Interviewer: A tyrosine sits in a loop of this site, right beside a leucine that begins a strand. What protein is this?

Designer: The target is a DinB-like domain-containing protein from Bacillales, possibly just one domain of it. All structures here are computed, and each effect reflects a model's assessment of the interface, with nothing measured.

Interviewer: The target sequence is MKNVIDGISYWIYYVPKEIKRMSEIDVSKKPSPTKWSKKEILGHLCDSAIMNIERFIKIQYEKQPYVLPTYNQNEWVAKQNYQDTPIEEILTLFYVLNKQIIAIINNIPDEKRAYLCDIGNNELKTLEWLIQDYYDHMEHHLKKQIFK

The starting minibinder, 73 residues long, is NSNEAYNKAAIKFFEAQIKYIQPYAEEGGDKKAKKLVKILKKQKKKAENGGKITKKLLQKLFELIQEFEEEQQ

A model of the two together, with the target as the first chain:
């Protein structure tokens, strides 16, 4: 869990610093009509944070195993309209949501880290696994799509 | 396969709850804690041997653990 907190703590400062060095044109450029711009990818990470705040809280008090809710990523990015949102607003949202994620993770009692979620297809995972999966997904987008 | 991965996650849950509850179940300790530790250890052994751990059983155990936690305040 410390590695996730340290990783998120790094990115919430690194991302705004490096994104502010890019032009609005660069962050808004879609690689193709069907691929997300850097703004939309960052917005998707905000949507991911919103969903996982709900998941991390609910697994601690809902009946076990907690059935993991899913969402339509493309509809969310479109309905949030990140493409037409000023980059500064997306950066603020990314920072605030992940500060809250860190606070939630820090407050999880040790015995609840092994609480169970059902991720579909009769697969069970622990809350600790879900937290690691959240970070791995964030790191992948940042390293592979935003900051190659 | 899914049964092994499923049981591995369930075993982690049982181990964490046993570790949490075991101090209350020591000699002369809480009667509910002793019962819970017995049940959790039995289910852990069942899962380790490839036995089926149902979601309904997990829900029942979670409810009992919550009741125990509330009583310990």
């Amino acid at each position: 869990m410390k590695n996730v907190i340290d990783g998120i703590s790094y990115w919430i400062y690194y991302v705004p610093k490096e994104i502010k060095r890019m032009s609005e044109i660069d962050v808004s450029k879609k690689p193709s009509p069907t691929k997300w711009s850097k703004k939309e990818i960052l917005g998707h990470l905000c949507d991911s944070a919103i969903m996982n705040i709900e998941r991390f809280i609910k697994i601690q008090y809902e009946k076990q195993p907690y059935v993991l809710p899913t969402y339509n990523q493309n509809e969310w990015v479109a309905k949030q309209n990140y493409q037409d949102t000023p980059i500064e607003e997306i950066l603020t949202l990314f920072y605030v949501l992940n500060k809250q994620i860190i606070a939630i993770i820090n407050n999880i009692p040790d015995e609840k880290r092994a609480y169970l979620c059902d991720i579909g297809n009769n697969e069970l995972k622990t809350l600790e696994w879900l937290i690691q999966d959240y970070y791995d997904h964030m790191e992948h987008h940042l390293k592979k799509q935003i900051f190659k | 396969n899914s049964n092994e991965a499923y049981n591995k996650a369930a075993i982690k849950f049982f181990e964490a709850q046993i570790k949490y509850i075991q101090p209350y179940a020591e000699e002369g300790g809480d009667k509910k804690a002793k019962k819970l530790v017995k049940i959790l250890k039995k289910q852990k052994k069942k899962a380790e041997n490839g036995g089926k751990i149902t979601k309904k059983l997990l829900q029942k155990l979670f409810e009992l653990i919550q009741e125990f936690e509330e009583e310990q305040q």

How do they meet?

Designer: Binder helices 1 and 3 lie against that pair, target Y115 and L116, and the surrounding surface. Every mutation is in the binder, and each variant is built on, and compared with, the running best.

Interviewer: What about Y to K at position 20 with Q to H at position 66?

Designer: Y20 packs against target E111, while Q66 grazes target Y61. The pair is predicted to diminish binding sharply, leaving no reliable pose. Losing the ring may matter, but the mutations aren't separated.

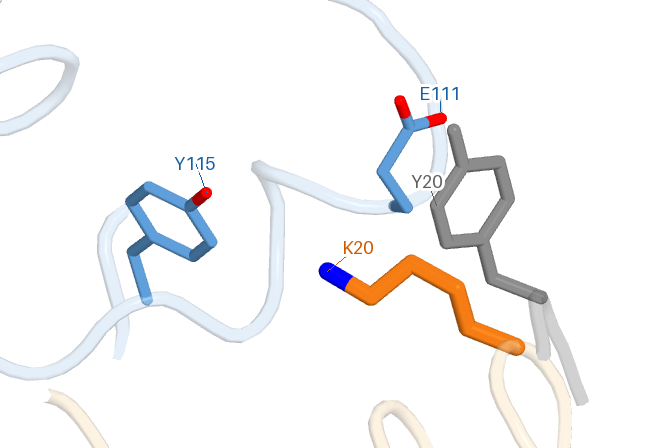
Y to K at position 20 near target E111 and Y115, with the old side chain gray, the new one orange and target residues blue. These views use one predicted model apiece and draw its polar contacts as dashes; some don't hold up in repeat predictions, and the text doesn't count them.

Interviewer: And A to P at position 9?

Designer: A9, in helix 1, rests on target L124. The modelled interaction gets much stronger, making this the running best. Proline also reaches target K125. It often disrupts helices, but here its compact ring probably fits against the strand.

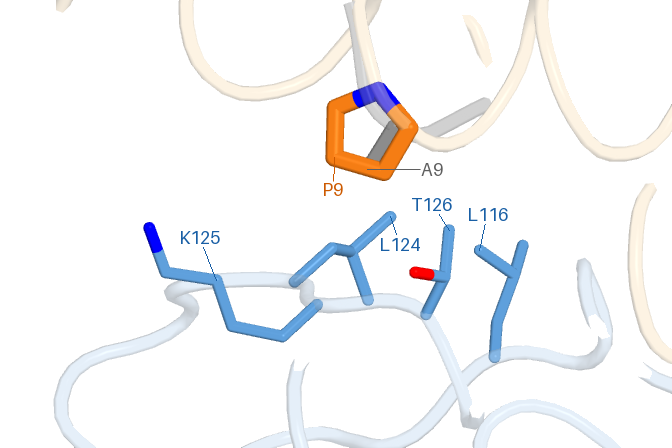
A to P at position 9, with target L116, L124, K125 and T126.

Interviewer: K to Y at position 12, plus Q to L at position 17?

Designer: K12 leans on target T126, and Q17 hydrogen-bonds to the backbone of target E111. This is a predicted loss. Both replacements merely brush the target, and leucine's side chain cannot hydrogen-bond, which may contribute.

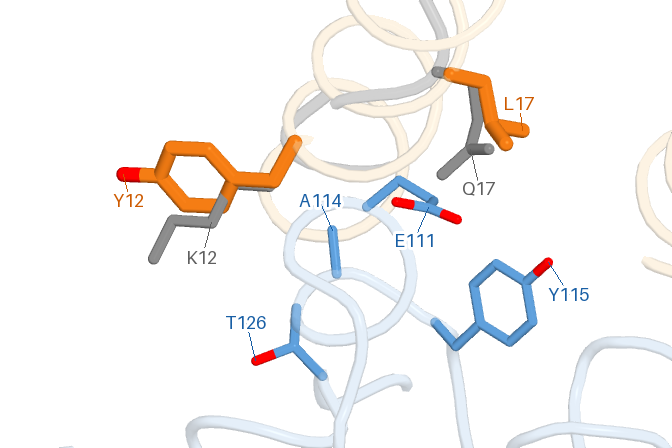
K to Y at position 12 and Q to L at position 17, with target E111, A114, Y115 and T126.

Interviewer: K to L at position 55 and F to I at position 62?

Designer: In helix 3, K55 touches target P65, forms a salt bridge with D118 and hydrogen-bonds to N122. Binder F62 lies against target residues 62 to 64 and Y115. The variant is predicted to bind far worse, with no dependable placement. Losing the polar contacts, the broad ring or both could explain it.

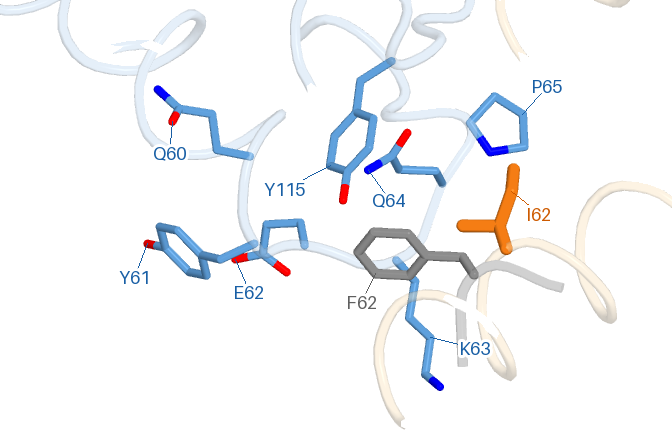
F to I at position 62, with target residues 60 to 65 and Y115.

Interviewer: What of K to F at position 32, K to R at position 55 and F to Y at position 62?

Designer: K32, in helix 2, has no lasting target contact; the other two sit as just described. Together they are predicted to stabilize the complex, and all carry forward. F32 stays off the interface, R55 keeps lysine's contacts, and binder Y62 adds a hydrogen bond to the backbone of target Y61. That bond is a plausible, though unisolated, cause.

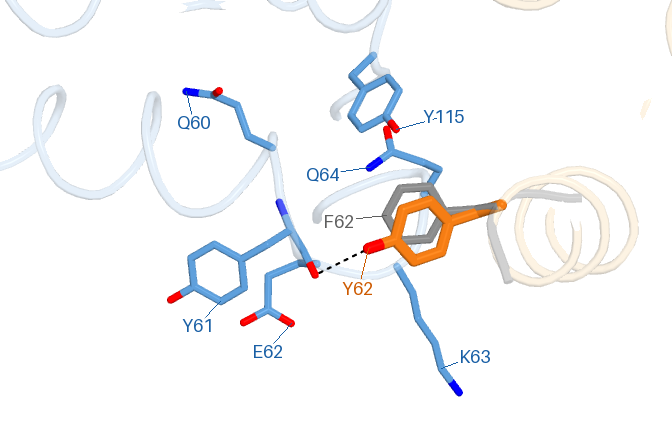
F to Y at position 62, with target residues 60 to 64 and Y115.

Interviewer: R to Y at position 55, alongside Q to N at position 59?

Designer: R55 holds target P65, D118 and N122, while Q59 only skims target K63 and Q64. The modelled interaction gets stronger, giving a new running best. Y55 trades the salt bridge for a hydrogen bond to target D118 and packs against P65 and L124. N59 nestles against target K63 and makes two hydrogen bonds to the Q64 backbone. Closer fit at either position may be responsible.

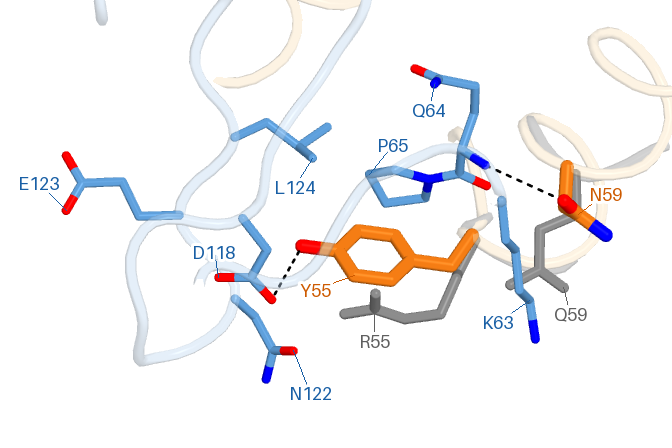
R to Y at position 55 and Q to N at position 59, with target K63, Q64, P65, D118 and L124.

Interviewer: A to D at position 16, N to D at position 59 and Y to F at position 62?

Designer: A16 lightly touches target E111 and A114; N59 and Y62 bond to the backbone of the target's 61 to 64 stretch. The predicted loss is large. D16 meets target A114, D59 drops one hydrogen bond and F62 drops both of tyrosine's. Added negative charge near target E111 may hurt too.

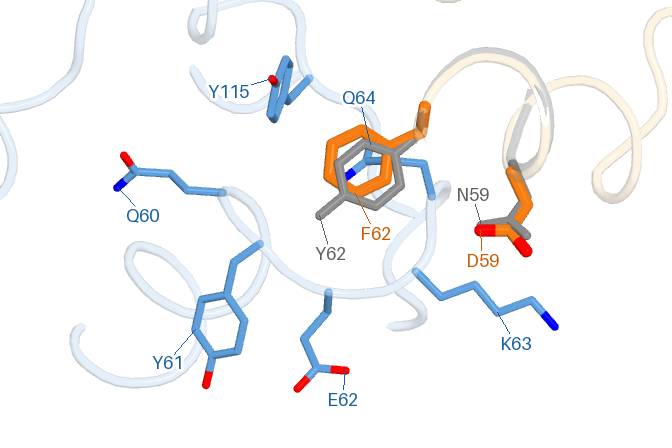
Y to F at position 62 and N to D at position 59, with target residues 60 to 64 and Y115.

Interviewer: E to D at position 26?

Designer: E26 occupies a loop with no regular target contact. Predicted binding is essentially unchanged, so the running best stands. Aspartate keeps the charge and likewise stays clear of the target.

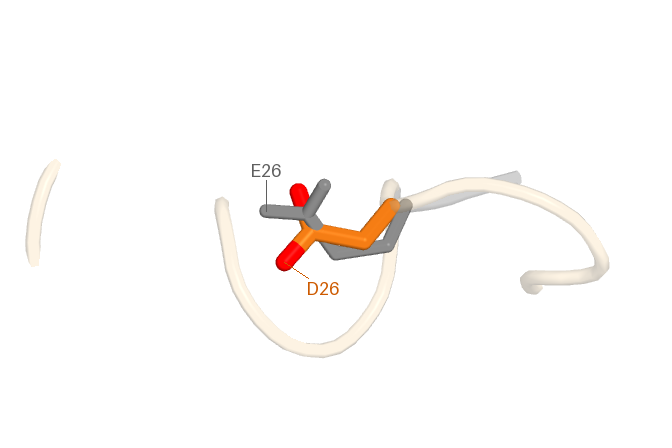
E to D at position 26, with no target residue close enough to show.

Interviewer: F to D at position 13 with Y to K at position 55?

Designer: F13 covers target Y115 and L116; Y55 spans target P65, D118 and L124. These are predicted to destabilize the complex severely, and no convincing pose emerges. Earlier designs tolerate K55, so I suspect the charge placed on a hydrophobic patch at 13.

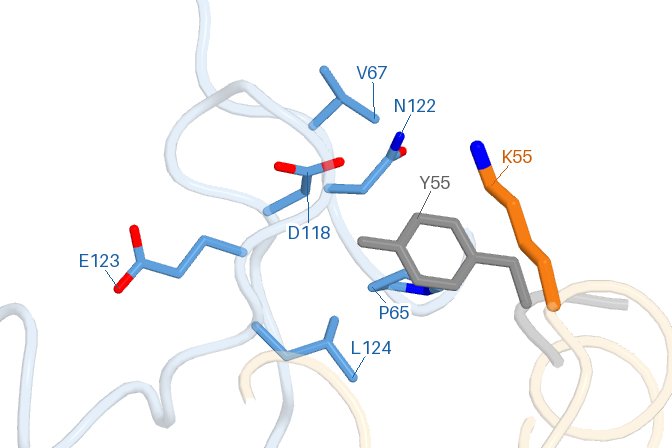
Y to K at position 55, laid onto the earlier pose, with target P65, D118 and L124.

Interviewer: How about Y to K at position 20 alone?

Designer: Y20 still rests on target E111. The variant is predicted to bind much worse. Lysine keeps that contact, but binder Q17, N59 and Y62 each lose a hydrogen bond to the target backbone. Opposite charge apparently cannot replace the ring.

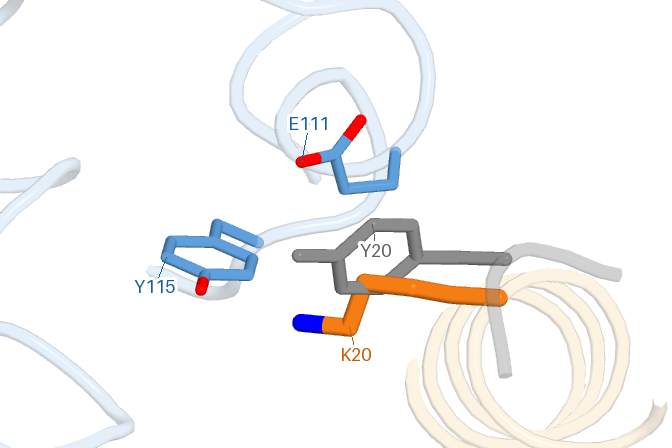
Y to K at position 20, with target E111 and Y115.

Interviewer: L to N at position 58?

Designer: L58 sits against target P65 and L116. The modelled interaction gets far weaker. Asparagine hardly reaches target L116, and despite new hydrogen bonds elsewhere, a small polar group probably leaves this greasy spot poorly filled.

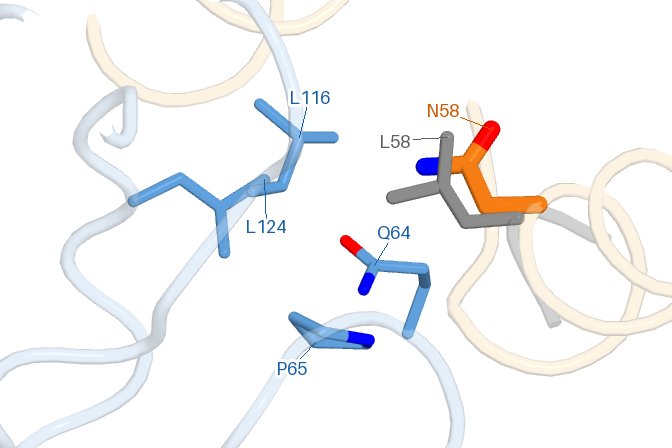
L to N at position 58, with target Q64, P65, L116 and L124.

Interviewer: E to K at position 4 and E to K at position 70?

Designer: Neither glutamate touches the target consistently. The pair is predicted to boost binding and joins the running best. The lysines make no steady contact either, so contacts don't explain it; a longer-range charge effect is possible.

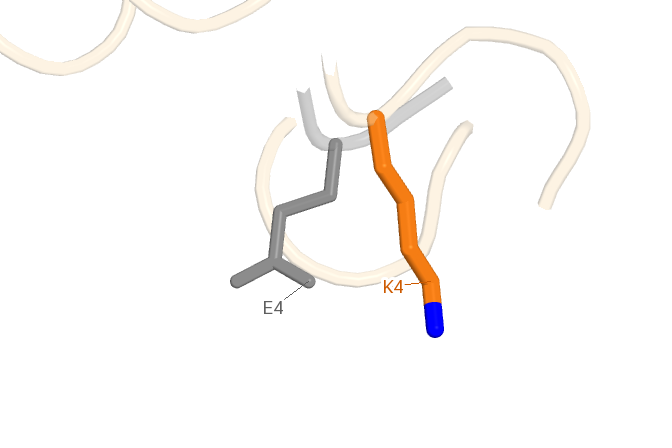
E to K at position 4, with no target residue within drawing range.

Interviewer: Y to I at position 20?

Designer: This replaces the ring lying on target E111, for a large predicted loss. Isoleucine still touches that glutamate, but binder Y6 loses its hydrogen bond to target N122. Perhaps the flat ring helps seat the whole helix.

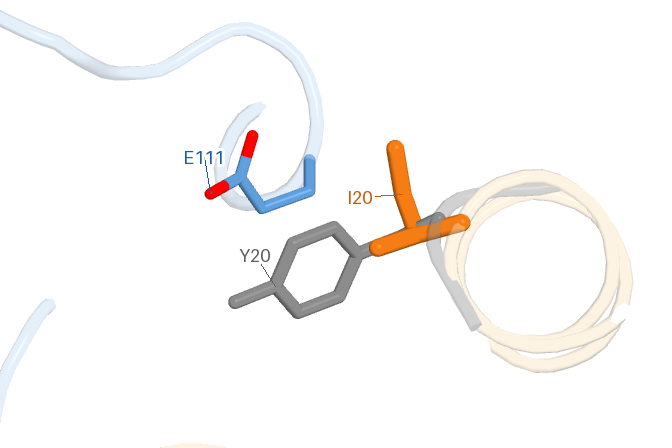
Y to I at position 20, with target E111.

Interviewer: A to F at position 10, L to Q at position 58 and Y to N at position 62?

Designer: A10 grazes target L116, L58 packs against it, and Y62 lies between target Y61 and Y115. The combination is predicted to diminish binding greatly. F10 gains target L116 and L124, but Q58 makes only glancing contact and N62 retains just target Q64. The lost packing likely outweighs the additions.

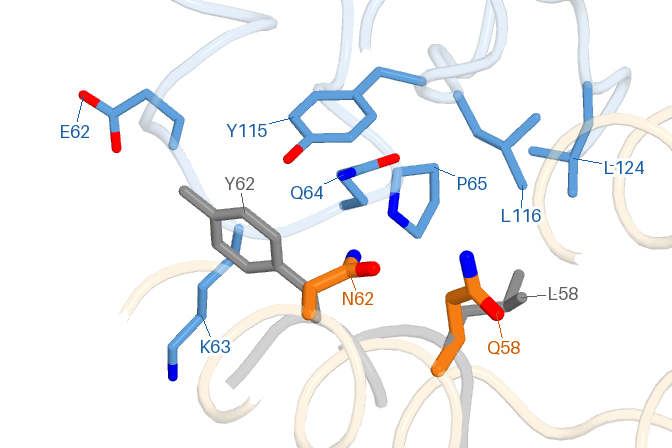
Y to N at position 62 and L to Q at position 58, with target Q64, P65, Y115 and L116.

Interviewer: Y to L at position 20?

Designer: Again the starting point is tyrosine against target E111. The modelled interaction gets much weaker. Leucine preserves the contact, so contacts alone don't explain this, but it fits a preference for tyrosine's shape over mere hydrophobicity.

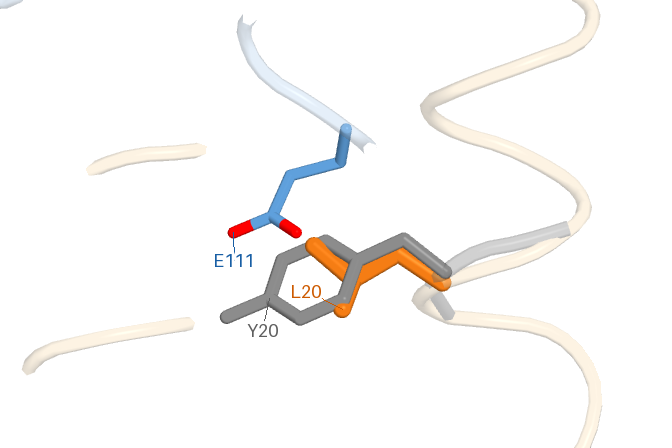
Y to L at position 20, with target E111.

Interviewer: P to S at position 9 with A to K at position 16?

Designer: P9 presses on target L124 and K125, and A16 skims target E111 and A114. The variant is predicted to bind far worse. The binder adopts a different pose, with S9 bonding to the backbone of target A114 and K16 to that of Q64. Lost proline packing or crowding at 16 could displace it.

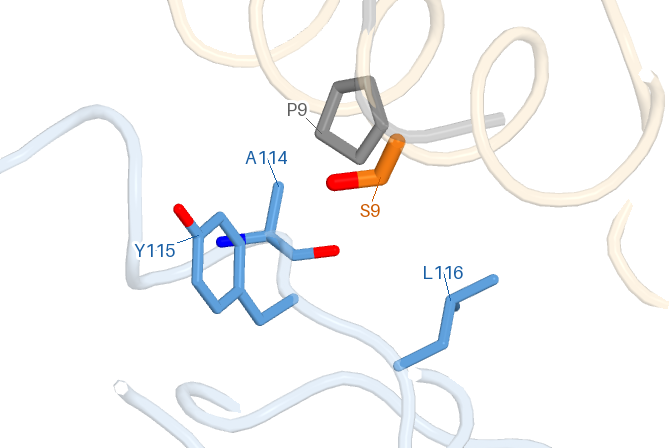
P to S at position 9, with the old binder laid onto the new pose, near target A114, Y115 and L116.

Interviewer: L to I at position 58 and N to I at position 59?

Designer: L58 contacts target P65 and L116, while N59 bonds to the backbone of target Q64. These are predicted to destabilize the complex substantially. I58 keeps leucine's partners, but I59 loses both hydrogen bonds, making it the likelier cause.

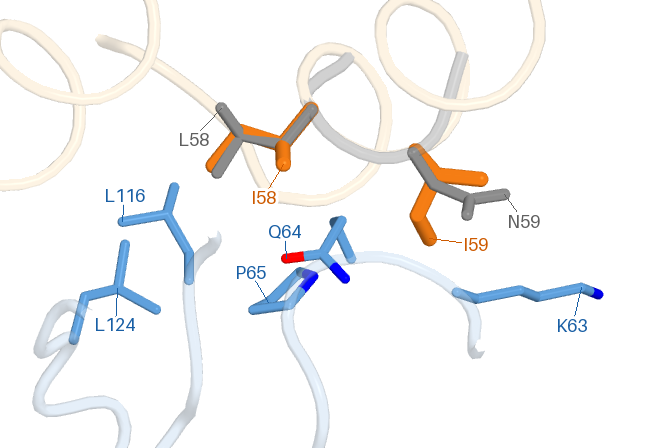
L to I at position 58 and N to I at position 59, with target K63, Q64, P65 and L116.

Interviewer: A to R at position 16, Y to L at position 20 and Y to L at position 62?

Designer: A16 and Y20 lie by target E111, and Y62 contacts target Y61, E62, Q64 and Y115. The predicted loss is severe, with no trustworthy pose. L20 alone is already costly in the model, so the others' shares are unclear.

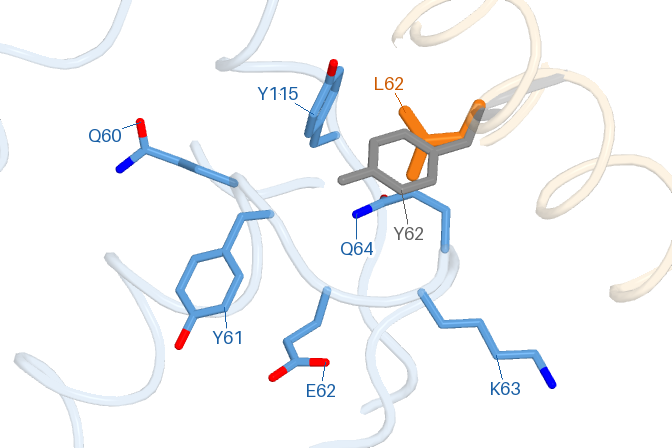
Y to L at position 62, laid onto the earlier pose, with target residues 60 to 64 and Y115.

Interviewer: Which design comes out best overall?

Designer: The one carrying K4, P9, F32, Y55, N59, Y62 and K70. It has a confidently modelled interface and is predicted to bind far better than the start. Its sequence is NSNKAYNKPAIKFFEAQIKYIQPYAEEGGDKFAKKLVKILKKQKKKAENGGKITYKLLNKLYELIQEFEKEQQ

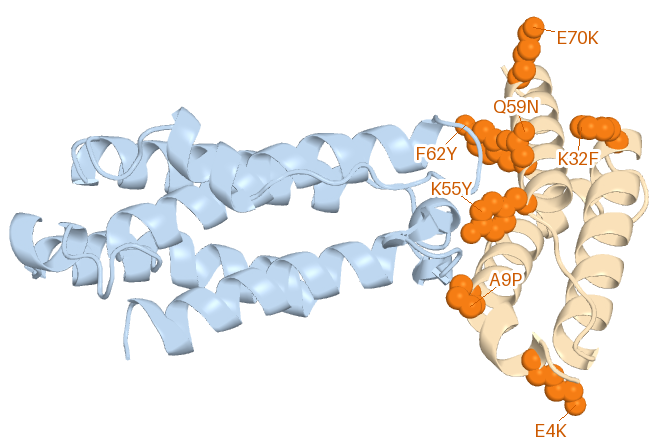
The final complex, target pale blue and binder pale orange, with side chains that differ from the start as orange spheres.

Interviewer: So what does this target want from a binder?

Designer: The predictions favor proline at 9 against target L124 and K125, tyrosine at 20 on target E111, and leucine at 58 on target P65 and L116. Single mutations support those three.

Evidence from combined mutations favors phenylalanine at 13 over target Y115 and L116, tyrosine at 55 reaching target D118, and Q17, N59 and Y62 hydrogen-bonding to the target's backbone. Lysines at 4 and 70 are favored as a pair, for unclear reasons.

The predictions argue against lysine or aliphatic residues at 20 and polar residues at 58. Less certainly, they disfavor charge at 13 or 16 and giving up the aromatic ring at 62.